Target, a DUF1320 domain-containing protein from Paenibacillaceae: MANKILTTETYHEEVRGRLGVTEDVISNVDIDALSVLPIAEAKVIADVPDYAELVDDDRNYVYAAAVNMVAAILAPSMTARIAKSKKDFDFSIENQVVDWRARGIQLVDDAYALIDLISTVTPSADAPIFGVAGPTRFKERRRC

Starting nanobody, numbered sequentially along the chain: EVQLVESGGGLVQAGGSLRLSCVASGIGADLFYMAWYRQPPGNERDWVATILGDIIIYADSVKGRFTVSRDNAKNTLYLQMNSLEPEDTATYYCWDGVNLIWGQGTLVTVSS

Modelled complex:
């Protein structure tokens, strides 16, 4: 039973890196769960149906998008996962509750920014819109 | 804290239908990330279906026969099971993926 996009052995550490945690908080089994990884890949594939034919940078973009999507699906449970992994309950669990759904939204947005770079995907909001001048092109993109 | 209570299990003949309910209670219970699992007698717990926001995904073994829905006003997740087979016999569990909480389970027995 093979993953469709996340086929290299490095994706577990990449997912944990997006969430800033180690394996004791999110294990490889948690990442590979049928309620997590297949959903993430299905979501990306819905927007990139030619994923299996991508090469070079396009393959790297779809791979990174899938990593971000896995992390986004895990994000809503992060407060609970961190609490389960720690023994020091004097530390307030409420320190974790503020940001995880927002982090999940950010990870989804980052995934779609990567998908927009794929050469076979529908043109991004960045295409010649700047030449027309208009702030209506704003998705939640990162500013430099 | 969040609690989940399943109901609707029972004995049904092959080809029949059942609807399971999972009522979530407690502050913060919002059905954003929920799943159904099942544990056949003497076997490991198997994933059945997940609802995450607007996305619903089913295991291949139940696709086309089972339907997940939710009623946010009643804080209730549903599993409609049609065309039941003896292999669907299991204890069915509701799972909250935000809080990592399981319900107590409800037994479904499908007789041939």
């Amino acid at each position: 039973m093979a993953n469709k996009i996340l086929t290299t052995e490095t994706y577990h550490e990449e997912v944990r890196g997006r969430l800033g945690v180690t394996e004791d908080v999110i294990s490889n089994v948690d990442i590979d769960a049928l309620s997590v990884l297949p959903i993430a890949e299905a979501k990306v594939i819905a927007d990139v149906p030619d994923y299996a034919e991508l090469v070079d940078d396009d393959r790297n973009y779809v791979y990174a998008a899938a990593v971000n999507m896995v992390a986004a699906i895990l994000a809503p449970s992060m407060t609970a996962r961190i609490a389960k992994s720690k023994k020091d309950f004097d530390f307030s669990i409420e320190n974790q509750v503020v940001d995880w759904r927002a982090r999940g939204i950010q990870l989804v947005d980052d995934a779609y920014a990567l998908i927009d770079l794929i050469s076979t995907v529908t043109p991004s909001a960045d295409a010649p819109i700047f030449g027309v001048a208009g702030p209506t092109r704003f998705k939640e993109r990162r500013r430099c | 804290e969040v609690q989940l209570v399943e109901s609707g299990g029972g004995l049904v003949q092959a080809g029949g239908s059942l609807r399971l309910s999972c009522v979530a209670s407690g502050i913060g219970a919002d059905l954003f990330y929920m799943a159904w699992y099942r544990q056949p007698p003497g076997n490991e717990r198997d994933w059945v279906a997940t609802i995450l926001g607007d996305i619903i995904i089913y295991a291949d073994s139940v696709k086309g026969r089972f339907t997940v829905s939710r009623d946010n006003a009643k804080n209730t997740l549903y599993l409609q099971m049609n065309s039941l087979e003896p292999e669907d016999t299991a204890t069915y569990y509701c799972w909250d993926g935000v809080n990592l909480i399981w319900g107590q389970g409800t037994l479904v027995t499908v007789s041939s």

The site was a mostly helical surface, with nonpolar I39, I73 and P76 bordered by loop residues L34 and S35 and basic K43, R81 and R101. The nanobody's CDR1 reached S35, P76 and R101, CDR2 lay against I39, K43 and I73, CDR3 met the stretch from S77 to K84, and the framework touched the loop. All structures and affinity outcomes here were computed, with no measurements behind them.

## Round 1

V98R/L100I ranked far worse than the starting design. Binder V98 had grazed target P76, S77, A80 and R101, while L100 packed against S77, A80, R81 and K84. The variant had no reliable pose, but an arginine near target R101 may have introduced charge repulsion.

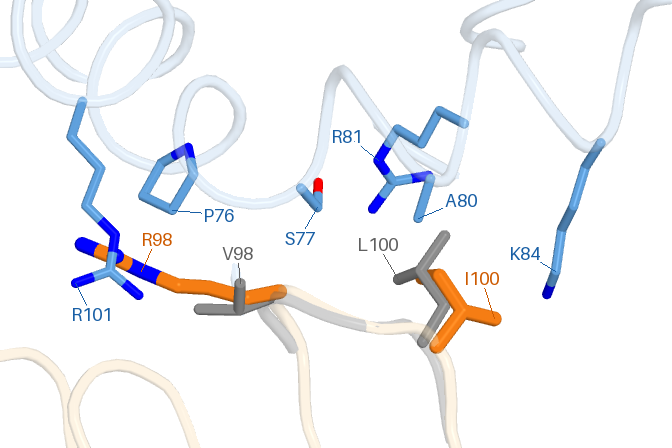
V98R/L100I overlaid on the earlier pose near target P76, S77, A80, R81, K84 and R101, with old side chains gray, new ones orange and target residues blue. Only one of the repeated predictions is pictured each time, with dashes for its possible hydrogen bonds; only those that persist from model to model count as bonds in the text.

## Round 2

L100Y was expected to reduce affinity sharply. The leucine's packing along target S77 to K84 gave way to an uncertain pose. The larger, more rigid tyrosine may not have fitted against this helix.

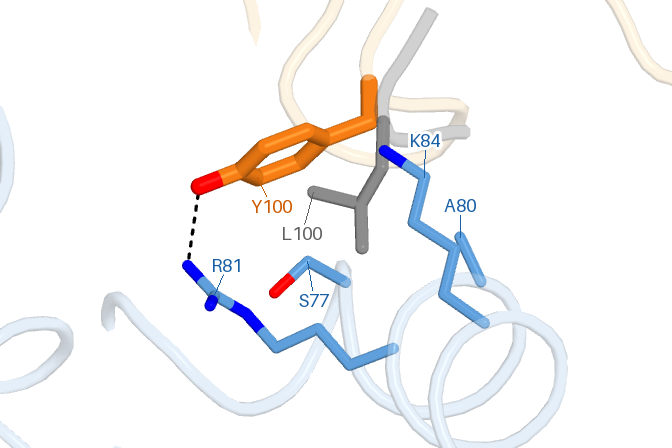
L100Y beside target S77, A80, R81 and K84.

## Round 3

Predicted affinity was much lower with Y33K/N99V. Binder Y33 had hydrogen-bonded to the backbone of target S35, and N99 had only brushed A80. Burying a lysine was a plausible cost, though no dependable pose emerged and the mutations were not separated.

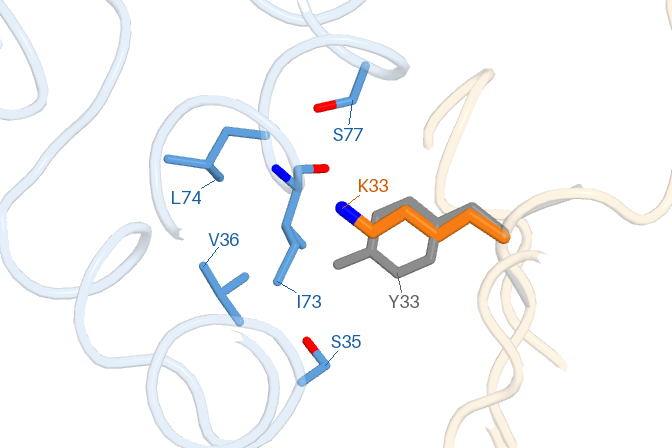
Y33K overlaid on the earlier pose near target S35, V36, I73, L74 and S77.

## Round 4

Y33F/G97Q left the ranking about unchanged and was not kept. Without the hydroxyl, binder F33 traded the S35 hydrogen bond for packing on target P76 and R101, contacts that neighbouring F32 lost. Q97 only skimmed I73, P76 and S77, and binder Y37 also lost its bond to S35. These hydrogen bonds appeared replaceable.

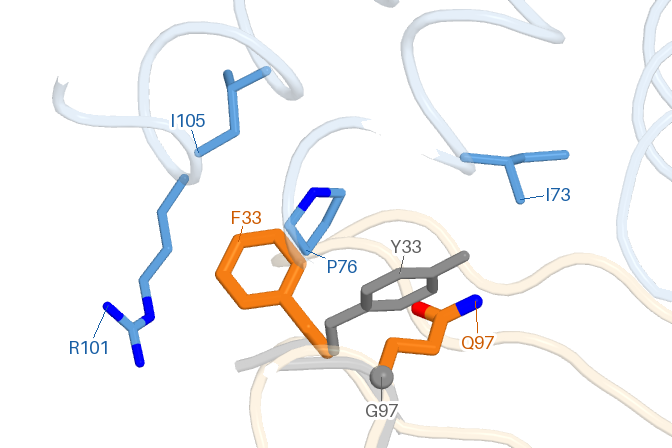
Y33F/G97Q near target I73, P76, R101 and I105, with the old binder overlaid on the new pose.

## Round 5

Y33F/V98D ranked far below the incumbent and could not be placed with confidence. Since F33 had been tolerated in round 4, suspicion fell on D98. Both charges tried at binder position 98 had now accompanied large losses, suggesting that its spot beside target P76 and A80 preferred a nonpolar residue.

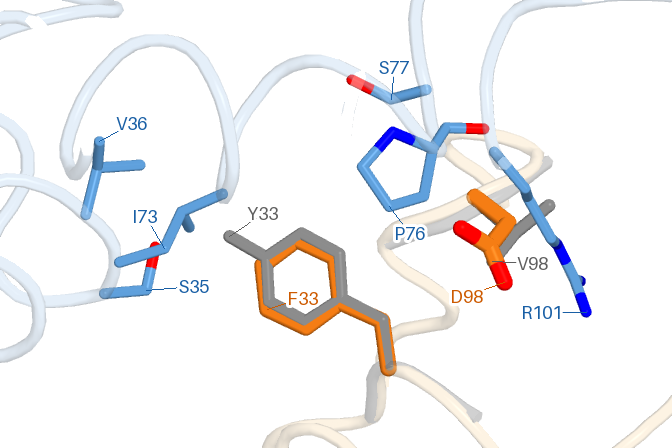
Y33F/V98D overlaid on the earlier pose near target S35, V36, I73, P76, S77 and R101.

## Round 6

D30Q lowered predicted affinity. Binder D30 had formed a salt bridge with target R101, which neutral glutamine could not reproduce, and the pose became uncertain. This single change suggested that an acid near R101 helped hold CDR1 in place.

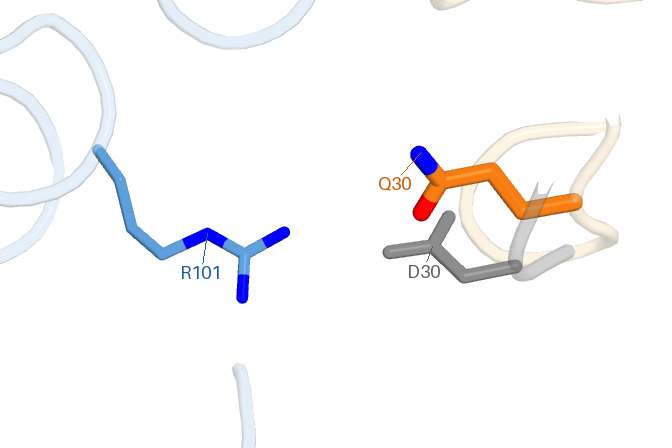
D30Q beside target R101.

## Round 7

G53F was expected to enhance affinity and became the incumbent. The CDR2 glycine had made no lasting contact, whereas phenylalanine packed on target P76, R101, G104, I105 and V108. Covering this largely nonpolar patch apparently outweighed the lost contacts of binder Y37 with S35, W47 with L34 and L100 with K84.

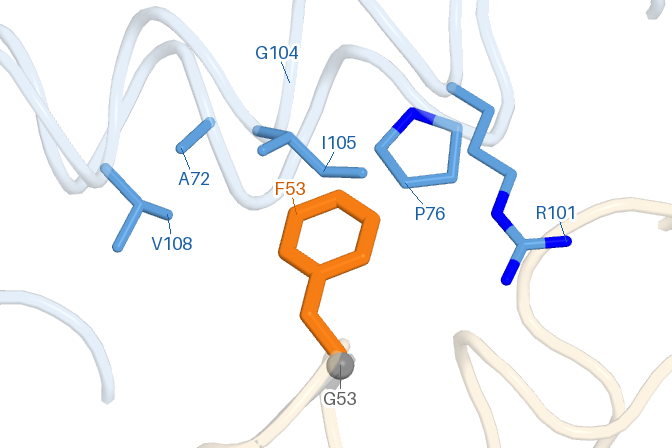
G53F near target A72, P76, R101, G104, I105 and V108, with the old binder overlaid on the new pose.

## Round 8

Y33F/F53G ranked worse. Binder F33 added target I73 to the P76 contact that Y33 now made, and Y37 and W95 engaged S35. However, glycine vacated the patch around I105, and binder I57 lost I39. The reversal supported the value of the ring at position 53.

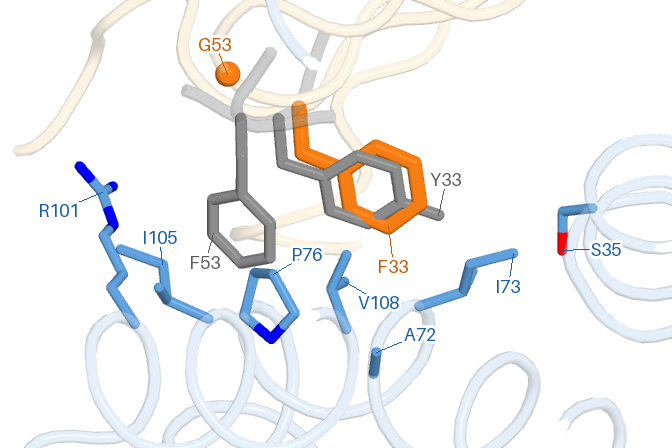
Y33F/F53G near target S35, A72, I73, P76, R101, I105 and V108.

## Round 9

With Y33F/I57W, predicted affinity was much higher, and both mutations were carried forward. In CDR2, W57 kept the isoleucine's contacts with target I39 and K43, extended to A42 and I73, and hydrogen-bonded to the I39 backbone. An indole suited this surface, offering a broad nonpolar face and a hydrogen-bond donor.

Binder F33 again packed on I73 and P76, while W47 gained A42, I55 gained Y112 and W95 gained S35. Tryptophan seemed the larger contributor, although it was not tested alone.

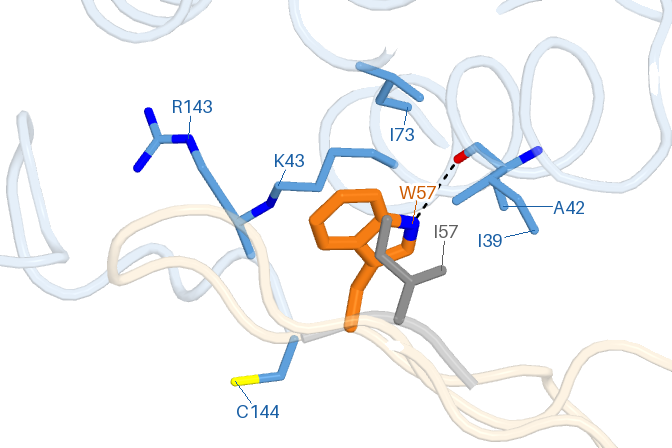
I57W near target I39, A42, K43, I73, R143 and C144.

## Round 10

I56T/W57I caused a steep fall in predicted affinity. Binder position 56 had no persistent target contact with either residue, while I57 retained only K43 and lost the backbone hydrogen bond. This strengthened the case for W57, though T56 could have affected the loop indirectly.

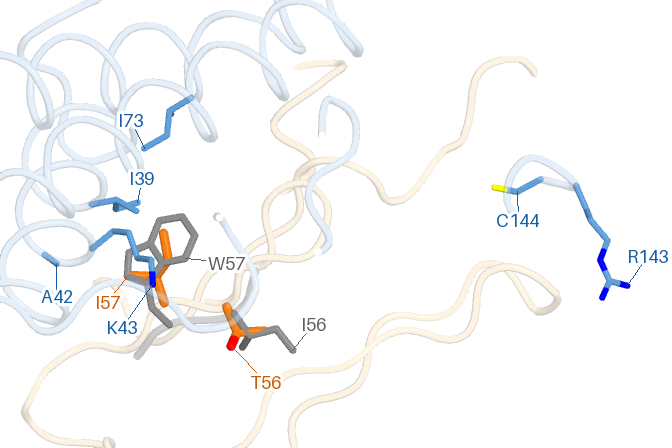
I56T/W57I near target I39, A42, K43, I73, R143 and C144.

## Round 11

F53M/G97F ranked far worse. Methionine kept only target I105 from the patch that F53 had covered. In CDR3, F97 reached I39 and I73, but binder F33 and L52 lost I73, and F32 lost P76, while F33 picked up R101. The new ring may have displaced existing packing, compounding the poorer coverage at position 53.

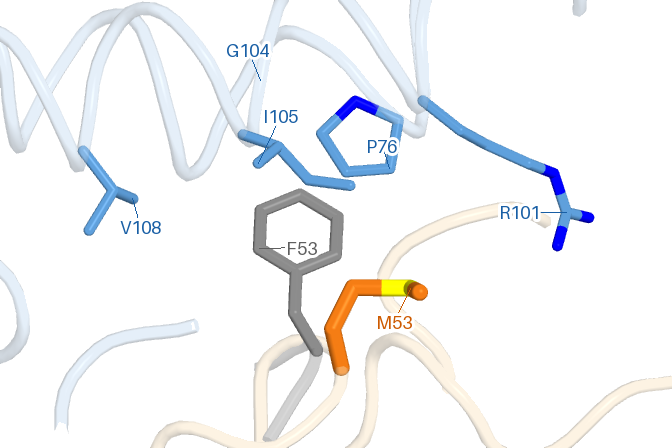
F53M near target P76, R101, G104, I105 and V108.

## Round 12

T50F was expected to reduce affinity. Binder T50 had packed on target I39. Phenylalanine kept that contact and added S35, but W57 lost A42. A ring here probably crowded the tryptophan, which shared the surface around I39.

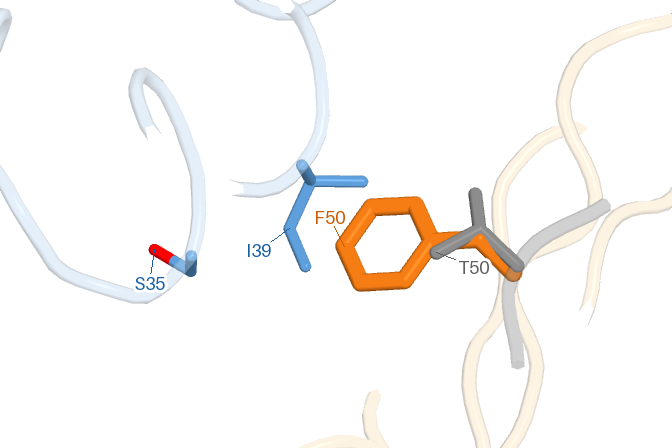
T50F beside target S35 and I39.

## Round 13

F32D/W95Y ranked better and became the incumbent. In CDR1, D32 gave up the phenylalanine's contact with target P76 but still packed on R101 and now formed a salt bridge with it. Y95 lay against S35, as the tryptophan had. Binder F33 gained I39, Y37 hydrogen-bonded to the L34 backbone, and R45 packed on L34. Charge pairing was an attractive explanation, but the smaller ring at 95 might also have let the framework settle against the loop.

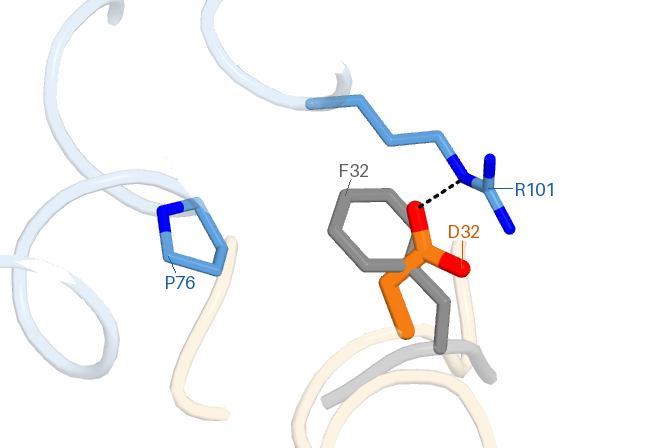
F32D beside target P76 and R101.

## Round 14

Predicted affinity was lower for D32A/G97L. Binder A32 lost hold of target R101, and L97 made only glancing contacts. D30 took over the salt bridge, F33 gained R101 and L52 gained A72, but F33 lost I39 and I73, and F53 lost P76. Either removing the acid or adding bulk at 97 could have disturbed the central packing.

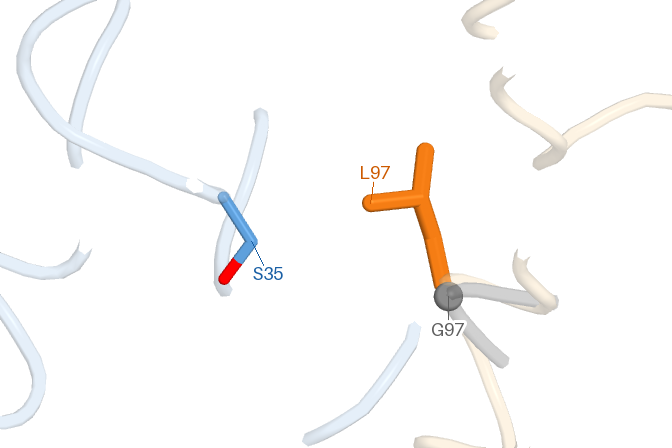
G97L beside target S35, with the old binder overlaid on the new pose.

## Round 15

T50Y/L52P was expected to reduce affinity greatly. Binder Y50 packed on target I39 and I73, but proline lost the leucine's I73 contact and the pose shifted. F33 left I39 and I73 for R101, and D32 stopped packing on R101, although D30 gained a salt bridge there. As in round 12, a ring at 50 may have crowded its neighbours, and proline may also have distorted CDR2.

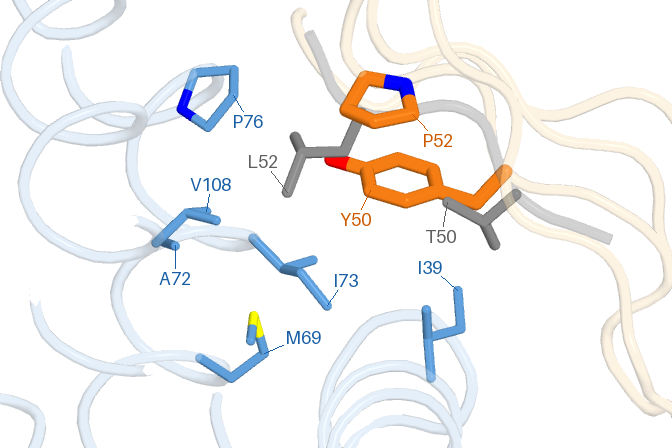
T50Y/L52P near target I39, M69, A72, I73, P76 and V108.

## Round 16

F33L/V98M made no clear difference to predicted affinity, so the incumbent stayed. Binder L33 held target I73 and P76 but not I39, and M98 packed on P76 as valine had. L52 gained A72 while R45 lost L34. Both mutated positions seemed to accept alternative nonpolar side chains.

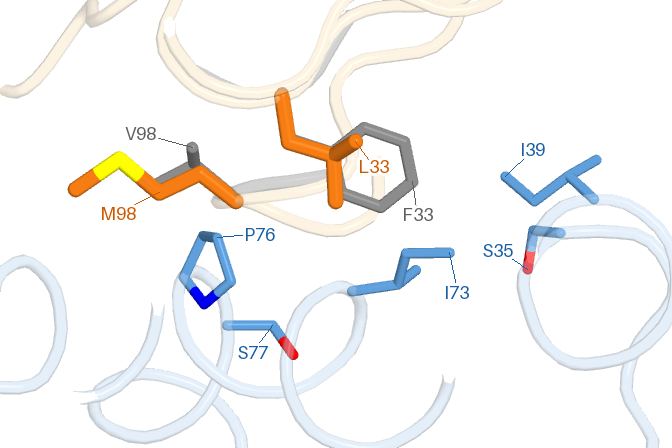
F33L/V98M near target S35, I39, I73, P76 and S77.

## Round 17

L100I ranked level with the incumbent and was not adopted. Isoleucine preserved the leucine's packing on target S77 and R81. This pointed to V98R as the likelier cause of the round 1 loss, although the surrounding design had since changed.

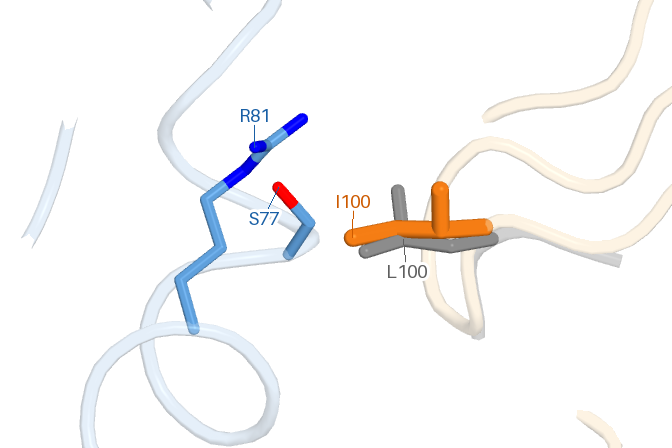
L100I beside target S77 and R81.

## What the predictions favored

The best design came from round 13 and carried F32D/Y33F/G53F/I57W/W95Y. It ranked far better than the start, with a confidently predicted interface.

Final nanobody: EVQLVESGGGLVQAGGSLRLSCVASGIGADLDFMAWYRQPPGNERDWVATILFDIIWYADSVKGRFTVSRDNAKNTLYLQMNSLEPEDTATYYCYDGVNLIWGQGTLVTVSS

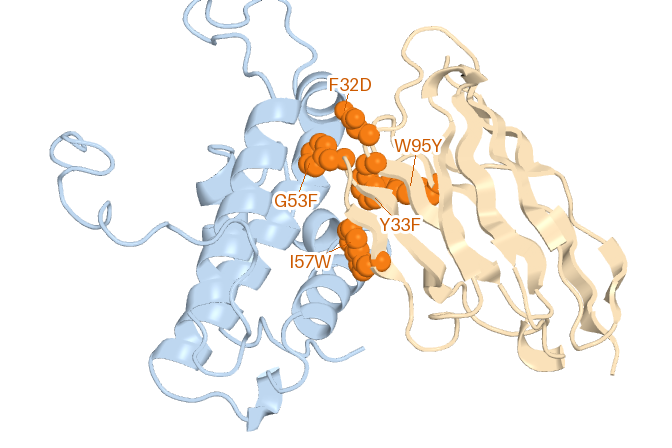
The final complex, with the target pale blue, the binder pale orange and side chains that differ from the start shown as orange spheres.

The predictions favored large aromatics at binder CDR2 positions 53 and 57. Phenylalanine at 53 covered the target patch from P76 to V108, and tryptophan at 57 spanned I39, A42, K43 and I73 while bonding to the backbone. Between them, target I39, I73 and P76 were well served by nonpolar binder residues at 33 and 52 and a small threonine at 50.

At the edges, the models favored an acid facing target R101, supplied first by binder D30 and later by D32. Nonpolar residues suited binder 98, and leucine or isoleucine suited 100. Binder Y37, R45 and Y95 covered the target's L34 and S35, though individual contacts there came and went.

The choices to avoid, on these predictions, were rings at binder 50, tyrosine at 100 and smaller or more flexible replacements at 53 and 57. Charges at 98, lysine at 33, proline at 52 and large hydrophobic residues at 97 were also suspect, although each appeared only alongside another mutation.